# Fitting a Helical Minibinder to a Restriction Endonuclease

A lone arginine sits among aspartates on one face of this bacterial restriction endonuclease, with hydrophobic side chains and a short helix nearby. That face is the site for a 63-residue helical minibinder.

Target sequence: MNDLNGKSIAEMLALHAAINEELRSRNVLRSANNPTGDLAEYLFCTAFGWEQEANSKKGFDAADSDGVRYQIKGRRLHRRNKSRQMSAIRSTDGFDILAGVLFNDDFCVIRAALIPASVVFERTSFVDYTKSHKFYLRDDVWDAPGVSDVTERLRAVEQA

Starting binder: SEKELKERLYRVLAAEFGGAGSEEELRQAVRIFFHHRRAGDYRSAIVQLAWYVRKFEEAKARQ

In silico complex, binder last:
């Protein structure tokens, strides 16, 4: 349902601000500028009980009670850009598992996986200019050994 | 106990590959092995550990 056709630009900006404030009050959003990444961290940490890492200098975003280190990455498949490229990965030894989620344009979960660092490393290309690894979350990743499909776990949090 | 088994696996890997694999890499291999073992996925645990051993063997051969 799209009720935006009759709104002024000022009304749309005010609505945007009100929505962001509500999502912050629910502890879903942490930043003004990265709702996709914030939602991904919220869904994974809520679904699995991981502790979010506050220190952005670490190579991982969350850890579980057994010390497993998770890099969390979300990608919104926007109608204007359906690329599956995840945000840059600086090091393949800074985390143990990549927790990846794909969203549709409406921020609904399409697919999600827990991906061992070995699988990530074998499928990346290193970009010397940025000193980082490119990783594309293609469908065949779910076929790699050690990859867990966690789509329904995230959807359960989404529907709560 | 899992803590004892983790430390024992780490010590074996470090003794064999400590100069070829960094401490972070050796501990990563251990954490990933026990991640799969806790889930009852012994095949993935073994396959993942073998992947790290091959990586460390290759690094050792370059020395």
């Amino acid at each position: 349902m799209n009720d935006l056709n009759g709104k002024s630009i000022a009304e749309m900006l005010a609505l945007h601000a009100a929505i962001n404030e509500e999502l912050r009050s629910r502890n879903v959003l942490r930043s003004a500028n990265n709702p996709t990444g914030d939602l991904a961290e919220y869904l994974f940490c809520t679904a699995f009980g991981w502790e979010q890492e506050a220190n952005s200098k670490k190579g991982f975003d969350a850890a579980d009670s057994d010390g497993v280190r998770y890099q969390i990455k979300g990608r919104r498949l926007h109608r204007r850009n359906k690329s599956r490229q995840m945000s840059a990965i600086r090091s393949t030894d800074g985390f143990d598992i990549l927790a990846g989620v794909l969203f549709n344009d409406d921020f609904c979960v399409i697919r999600a996986a827990l991906i061992p660092a070995s699988v990530v490393f074998e499928r990346t290309s290193f970009v010397d200019y940025t000193k980082s690894h490119k990783f594309y979350l293609r469908d065949d990743v779910w076929d790699a050994p050690g990859v867990s499909d966690v789509t329904e776990r995230l959807r359960a949090v989404e529907q709560a | 106990s899992e803590k004892e088994l983790k430390e024992r696996l780490y010590r074996v890997l470090a003794a064999e590959f400590g100069g070829a694999g960094s401490e972070e890499e050796l501990r990563q291999a251990v954490r990933i092995f026990f991640h799969h073992r806790r889930a009852g996925d012994y095949r993935s645990a073994i396959v993942q550990l073998a992947w790290y051993v091959r990586k460390f063997e290759e690094a050792k051969a370059r020395q």

All structures and binding outcomes here come from computation, and none has been measured.

The binder's second helix lies across the target's strands and loops, near that arginine, R69, while its third helix meets target S118, F121 and E122. Each candidate is built on and compared with the parent, the best design so far. Substitutions always refer to the binder.

## E25Q

What happens when E25, on the second helix and close to the target's equally negative D93, becomes glutamine? Predicted affinity increases. Q25 rests against D93, as does binder Q28. Removing the charge while keeping the shape probably relieves repulsion, and this candidate becomes the parent.

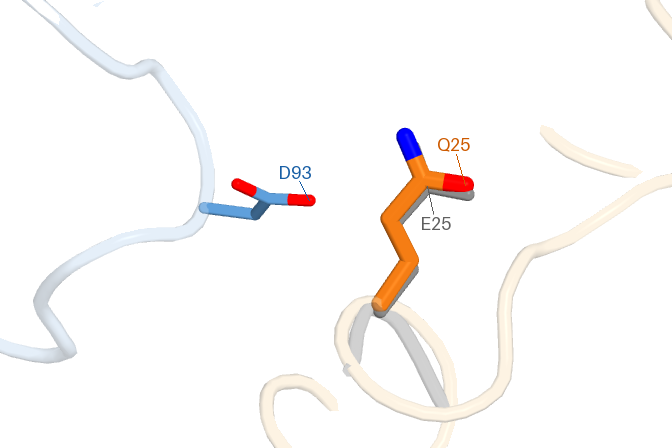
E25Q beside target D93, with the old side chain in gray, the new one in orange and target residues in blue. In every panel, a dashed line is a polar contact in that particular model; the text goes by what most predictions agree on, which may be fewer bonds.

## K6Y and S44L

On the first helix, K6 hydrogen-bonds to the backbone of target D66, and on the third, S44 does so at G146. How do tyrosine and leucine fare there? The candidate comes out far behind in the prediction. Y6 has no lasting contact, L44 presses against target P116 and G146, and the binder shifts, separating Q25 from D93. Leucine's bulk may displace it, but either substitution could be responsible.

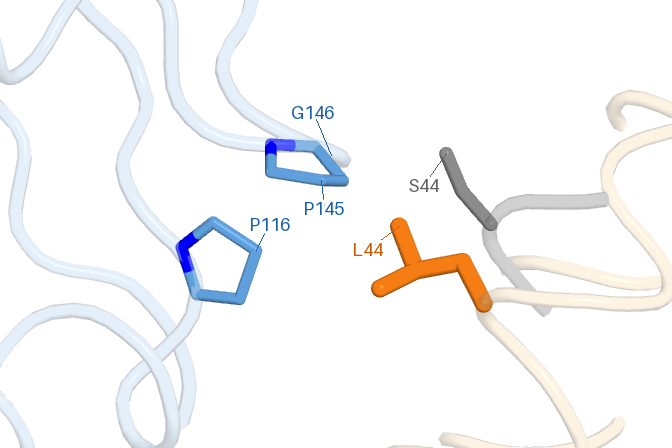
S44L with target P116, P145 and G146.

## E2V and V47Y

E2 lies near the like charge of target D66, while V47 on the third helix only grazes P145. What do valine and tyrosine bring? This is expected to be a much stronger binder, and both substitutions carry forward.

V2 makes no persistent contact, and Y47 lies against P145. Binder Q25 gains a hydrogen bond to D93, and R38 a salt bridge to D64. Aromatic rings pair well with proline, though reduced repulsion at position 2 may also contribute.

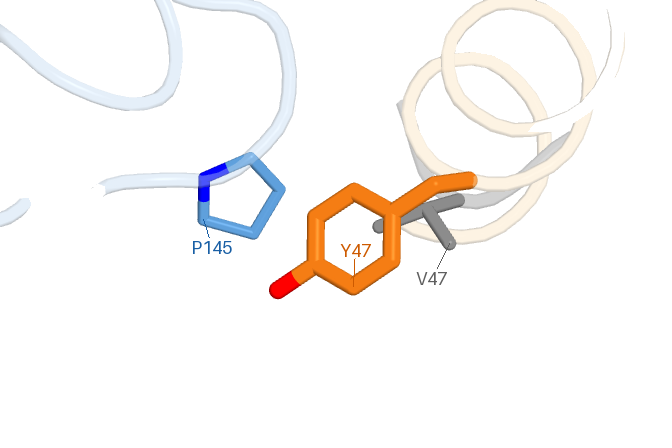
V47Y with target P145.

## Q28H, R31K and Y52H

Q28 hydrogen-bonds to the backbone of target T92 and F95. R31 lies along R69, despite their shared charge, and forms a salt bridge with D96. Y52 brushes A117 and S118. How does the interface take these substitutions together?

Predicted affinity decreases sharply, and the binder's placement becomes uncertain. Histidine may not reproduce glutamine's hydrogen bonds, and lysine lacks arginine's flat, stackable tip, but their effects cannot be separated from Y52H.

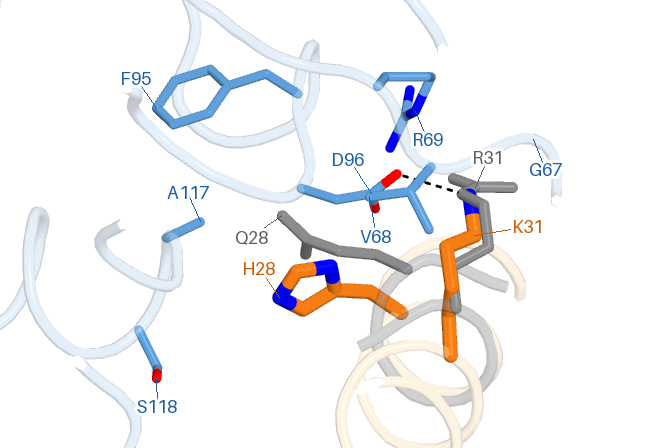
R31K and Q28H near target R69, F95 and D96.

## E24D, R38F and S44V

In the parent, E24 pairs with target R69, R38 forms salt bridges with D64 and D66 and a hydrogen bond to Y70, and S44 now just skims G146. What follows from a shorter acid and hydrophobic replacements? A much weaker binder is expected, with no reliable docked arrangement. Phenylalanine cannot balance the aspartates' charge, a plausible cost, though the other substitutions may share the blame.

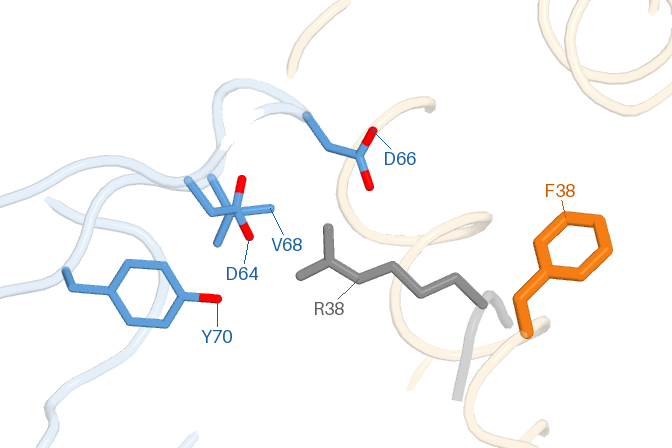
R38F with target D64, D66, V68 and Y70.

## K6A, I32V and H36Y

K6 reaches the backbone of target D66, I32 leans on D96, and H36 sits against P116 and G146, hydrogen-bonding to the latter's backbone. Do alanine, valine and tyrosine change matters? The candidate comes out about level in the prediction, so the parent stays. V32 and Y36 preserve their predecessors' contacts, while A6 loses its hold on D66, suggesting that K6's hydrogen bond is dispensable.

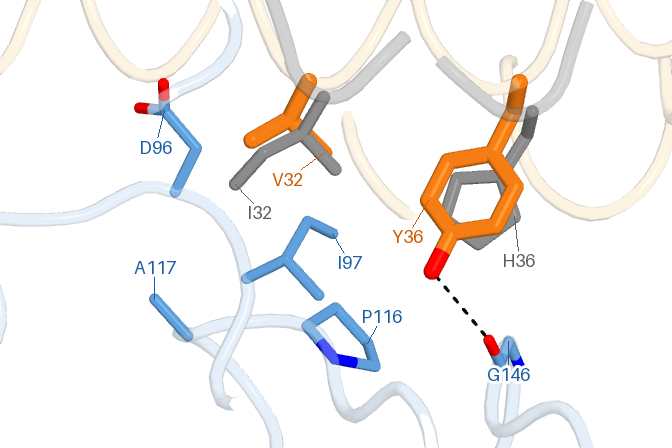
H36Y and I32V near target D96, P116 and G146.

## I46R

I46, on the third helix, has no regular contact with the target. Does arginine there make a difference? Predicted affinity decreases steeply. R46 stays clear of the target too, yet binder Q25 loses its hydrogen bond to D93 and W51 leaves F121. Local contacts do not explain this; the charge may disturb the binder's own helix packing.

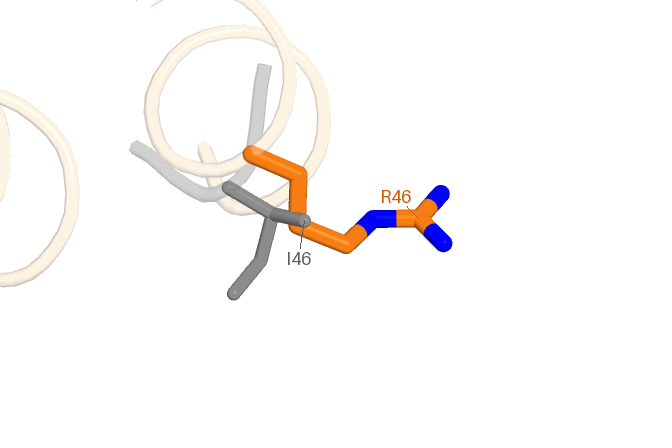
I46R, with no target residue close enough to draw.

## K6M, Q25M and I32Y

What if methionines replace K6, at the backbone of target D66, and Q25, hydrogen-bonded to D93, while tyrosine replaces I32 against D96? The prediction puts this candidate far behind and offers no dependable binding position. Methionine cannot supply Q25's hydrogen bond, and tyrosine may crowd a spot that accepts isoleucine or valine. Neither explanation is tested alone.

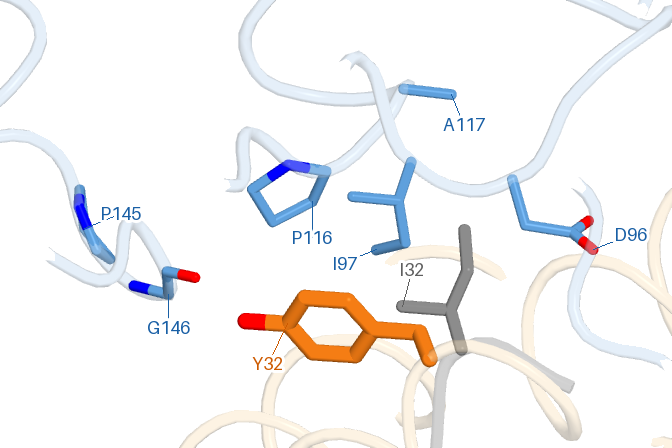
I32Y overlaid on the parent's pose, near target D96, I97 and P116.

## R38E

R38 engages target D64, D66 and Y70. What does reversing its charge do? The result is expected to be a weaker binder. E38 finds no stable partner, probably because the aspartates that attract arginine repel glutamate. With no other substitution involved, this shows that position 38 matters to the prediction.

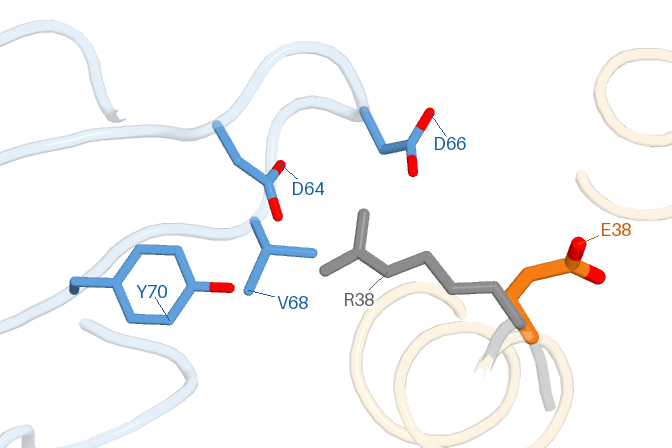
R38E with target D64, D66, V68 and Y70.

## H36Y

H36 contacts target P116 and hydrogen-bonds to the G146 backbone. How does tyrosine perform by itself? Predicted affinity is essentially unchanged, and the parent stands. Y36 makes the same contacts, so either polar ring appears adequate.

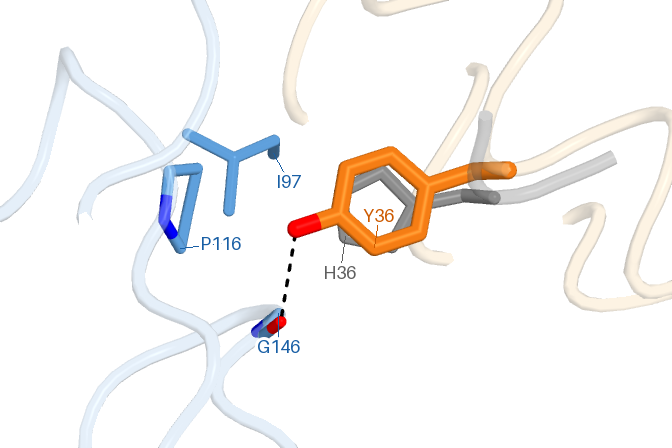
H36Y with target I97, P116 and G146.

## Y47F

Y47 rests on target P145. What happens without its hydroxyl? The candidate and parent are about even in the prediction, and tyrosine is retained. F47 covers P145 as well, which suggests that the ring provides the useful contact.

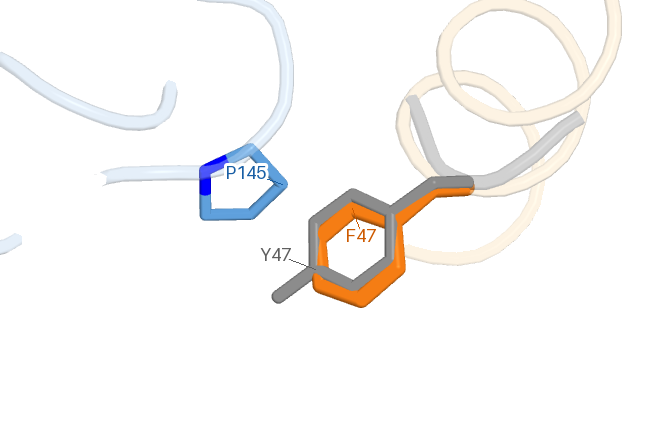
Y47F with target P145.

## R31E, H35Y and R38K

R31 pairs with target D96 beside R69, H35 touches I97, and R38 bridges D64 and D66. How do glutamate, tyrosine and lysine compare? Predicted affinity decreases greatly.

E31 and K38 have no sustained contacts, Y35 meets target K131 instead of I97, and binder E24 and Q25 lose their partners. Glutamate might suit R69, but it also faces D96, where repulsion could help dislodge the helix. The individual effects remain unresolved.

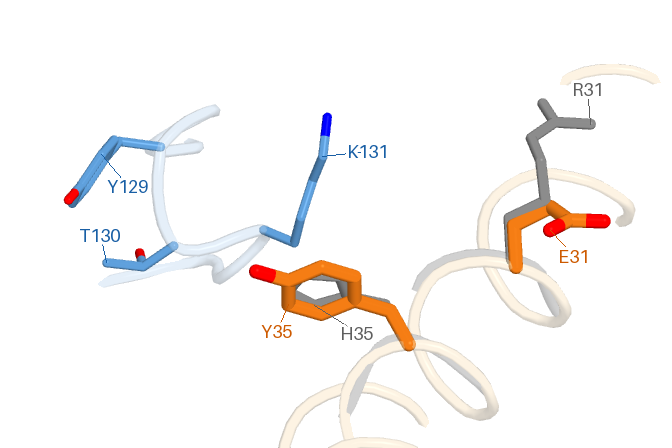
R31E and H35Y near target Y129, T130 and K131, with the old binder overlaid on the new pose.

## H35W, H36Y and S44N

H35 contacts target I97, H36 sits at P116 and G146, and S44 is at the fringe of G146. What do larger side chains do here? The candidate comes out ahead in the prediction and becomes the parent.

W35 spreads across target V68, I97 and L114 and hydrogen-bonds to Y70. Y36 keeps histidine's contacts, and N44 hydrogen-bonds to the G146 backbone. Tryptophan's broad ring and NH seem well matched to a hydrophobic patch with a polar edge. H36Y was neutral alone, but this candidate cannot separate W35 from N44.

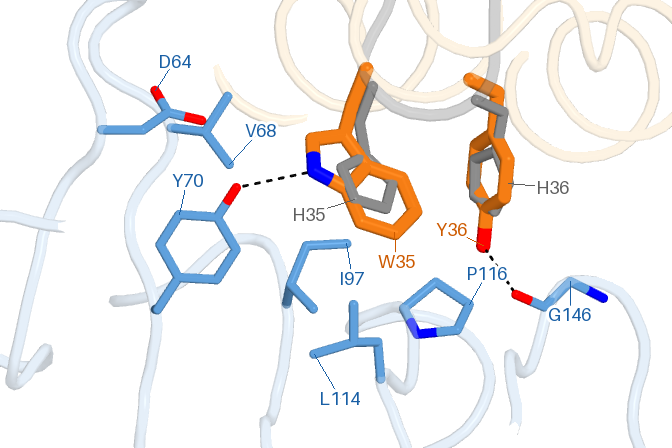
H35W and H36Y with target V68, Y70, I97, L114, P116 and G146.

## Q28F, W35L and R38Q

Q28 holds the target backbone at T92 and F95, W35 covers the patch around I97, and R38 pairs with D64 and D66. Where do phenylalanine, leucine and glutamine lead? They give what is expected to be a far weaker binder, whose position cannot be assigned with confidence. Hydrogen bonding, ring area and positive charge are removed together, and any could matter.

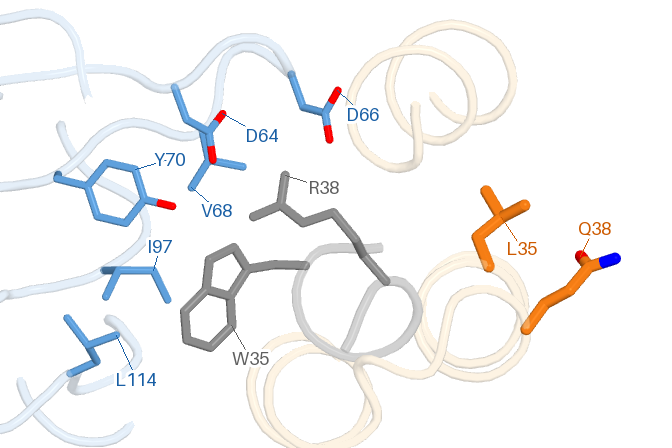
W35L and R38Q overlaid on the parent's pose, near target D64, D66, V68, Y70, I97 and L114.

## E24Y and R38V

E24 forms a salt bridge with target R69, as R38 does with D64 and D66. What is the effect of uncharged residues at both positions? The candidate falls far behind in the prediction, without a trustworthy docking geometry. Lost charge pairing is the likely reason, consistent with the other replacements of R38, although E24's share is unknown.

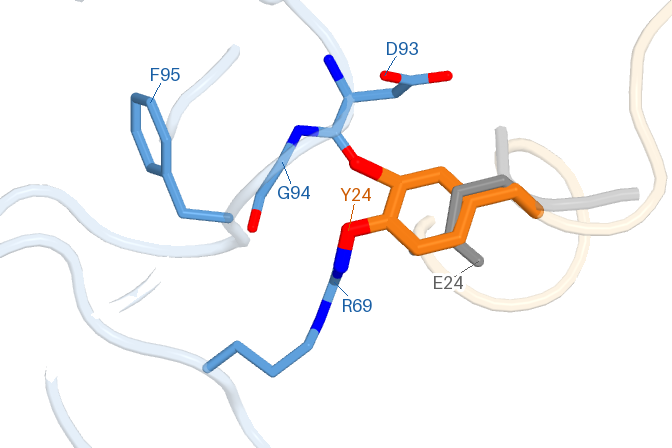
E24Y near target R69, D93, G94 and F95.

## N44S

N44 touches target G146 and hydrogen-bonds to its backbone. Does returning to serine matter? Predicted affinity holds about steady, so the parent keeps asparagine. S44 makes only glancing contact, suggesting that the hydrogen bond adds little. With H36Y also neutral alone, H35W is the likeliest source of the earlier gain.

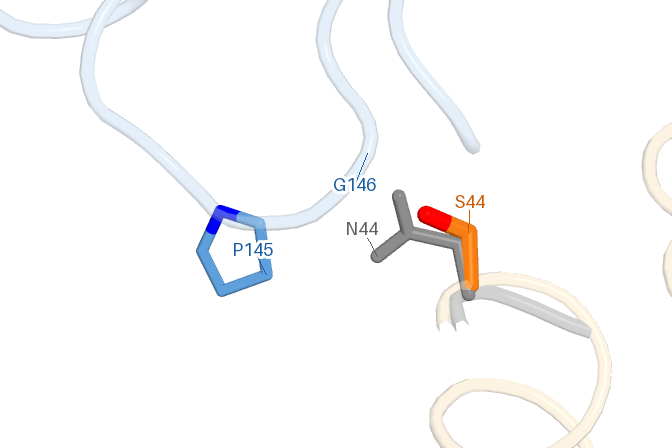
N44S with target P145 and G146.

## What this target wants

The best design carries E2V, E25Q, H35W, H36Y, S44N and V47Y. It is expected to be a much stronger binder than the start, and its interface is modelled with confidence.

Final binder: SVKELKERLYRVLAAEFGGAGSEEQLRQAVRIFFWYRRAGDYRNAIYQLAWYVRKFEEAKARQ

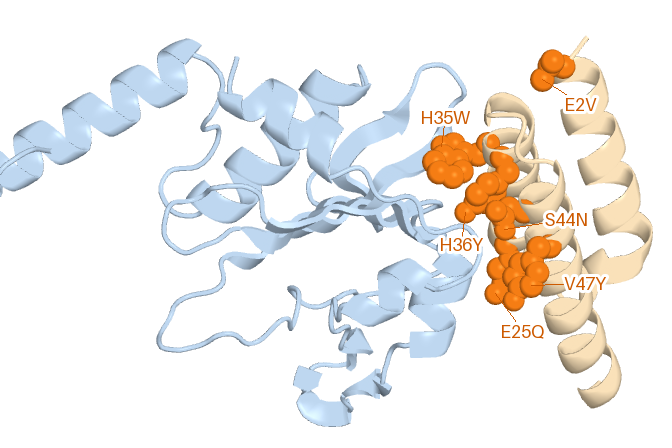
The final complex, with the target in pale blue, the binder in pale orange and side chains that differ from the start as orange spheres.

Along the second helix, the predictions favor arginine at 38 for target D64 and D66, neutral glutamine at 25 beside D93, and tryptophan at 35 over V68, I97 and L114. Binder E24, Q28 and R31 also look worth keeping for target R69, the T92 and F95 backbone, and D96 respectively, though they are only changed in combination. Position 32 accepts isoleucine or valine, and 36 histidine or tyrosine.

On the third helix, they favor an aromatic ring at 47 against P145 and a small polar residue at 44 beside G146. Binder Q48 and W51 contact the target's helix throughout the comparison of start and finish, but are never varied.

The predictions argue against acidic side chains facing the target's aspartates, against giving up the paired charges and hydrogen bonds of the second helix, and against arginine in place of I46, even though that residue lies outside the interface.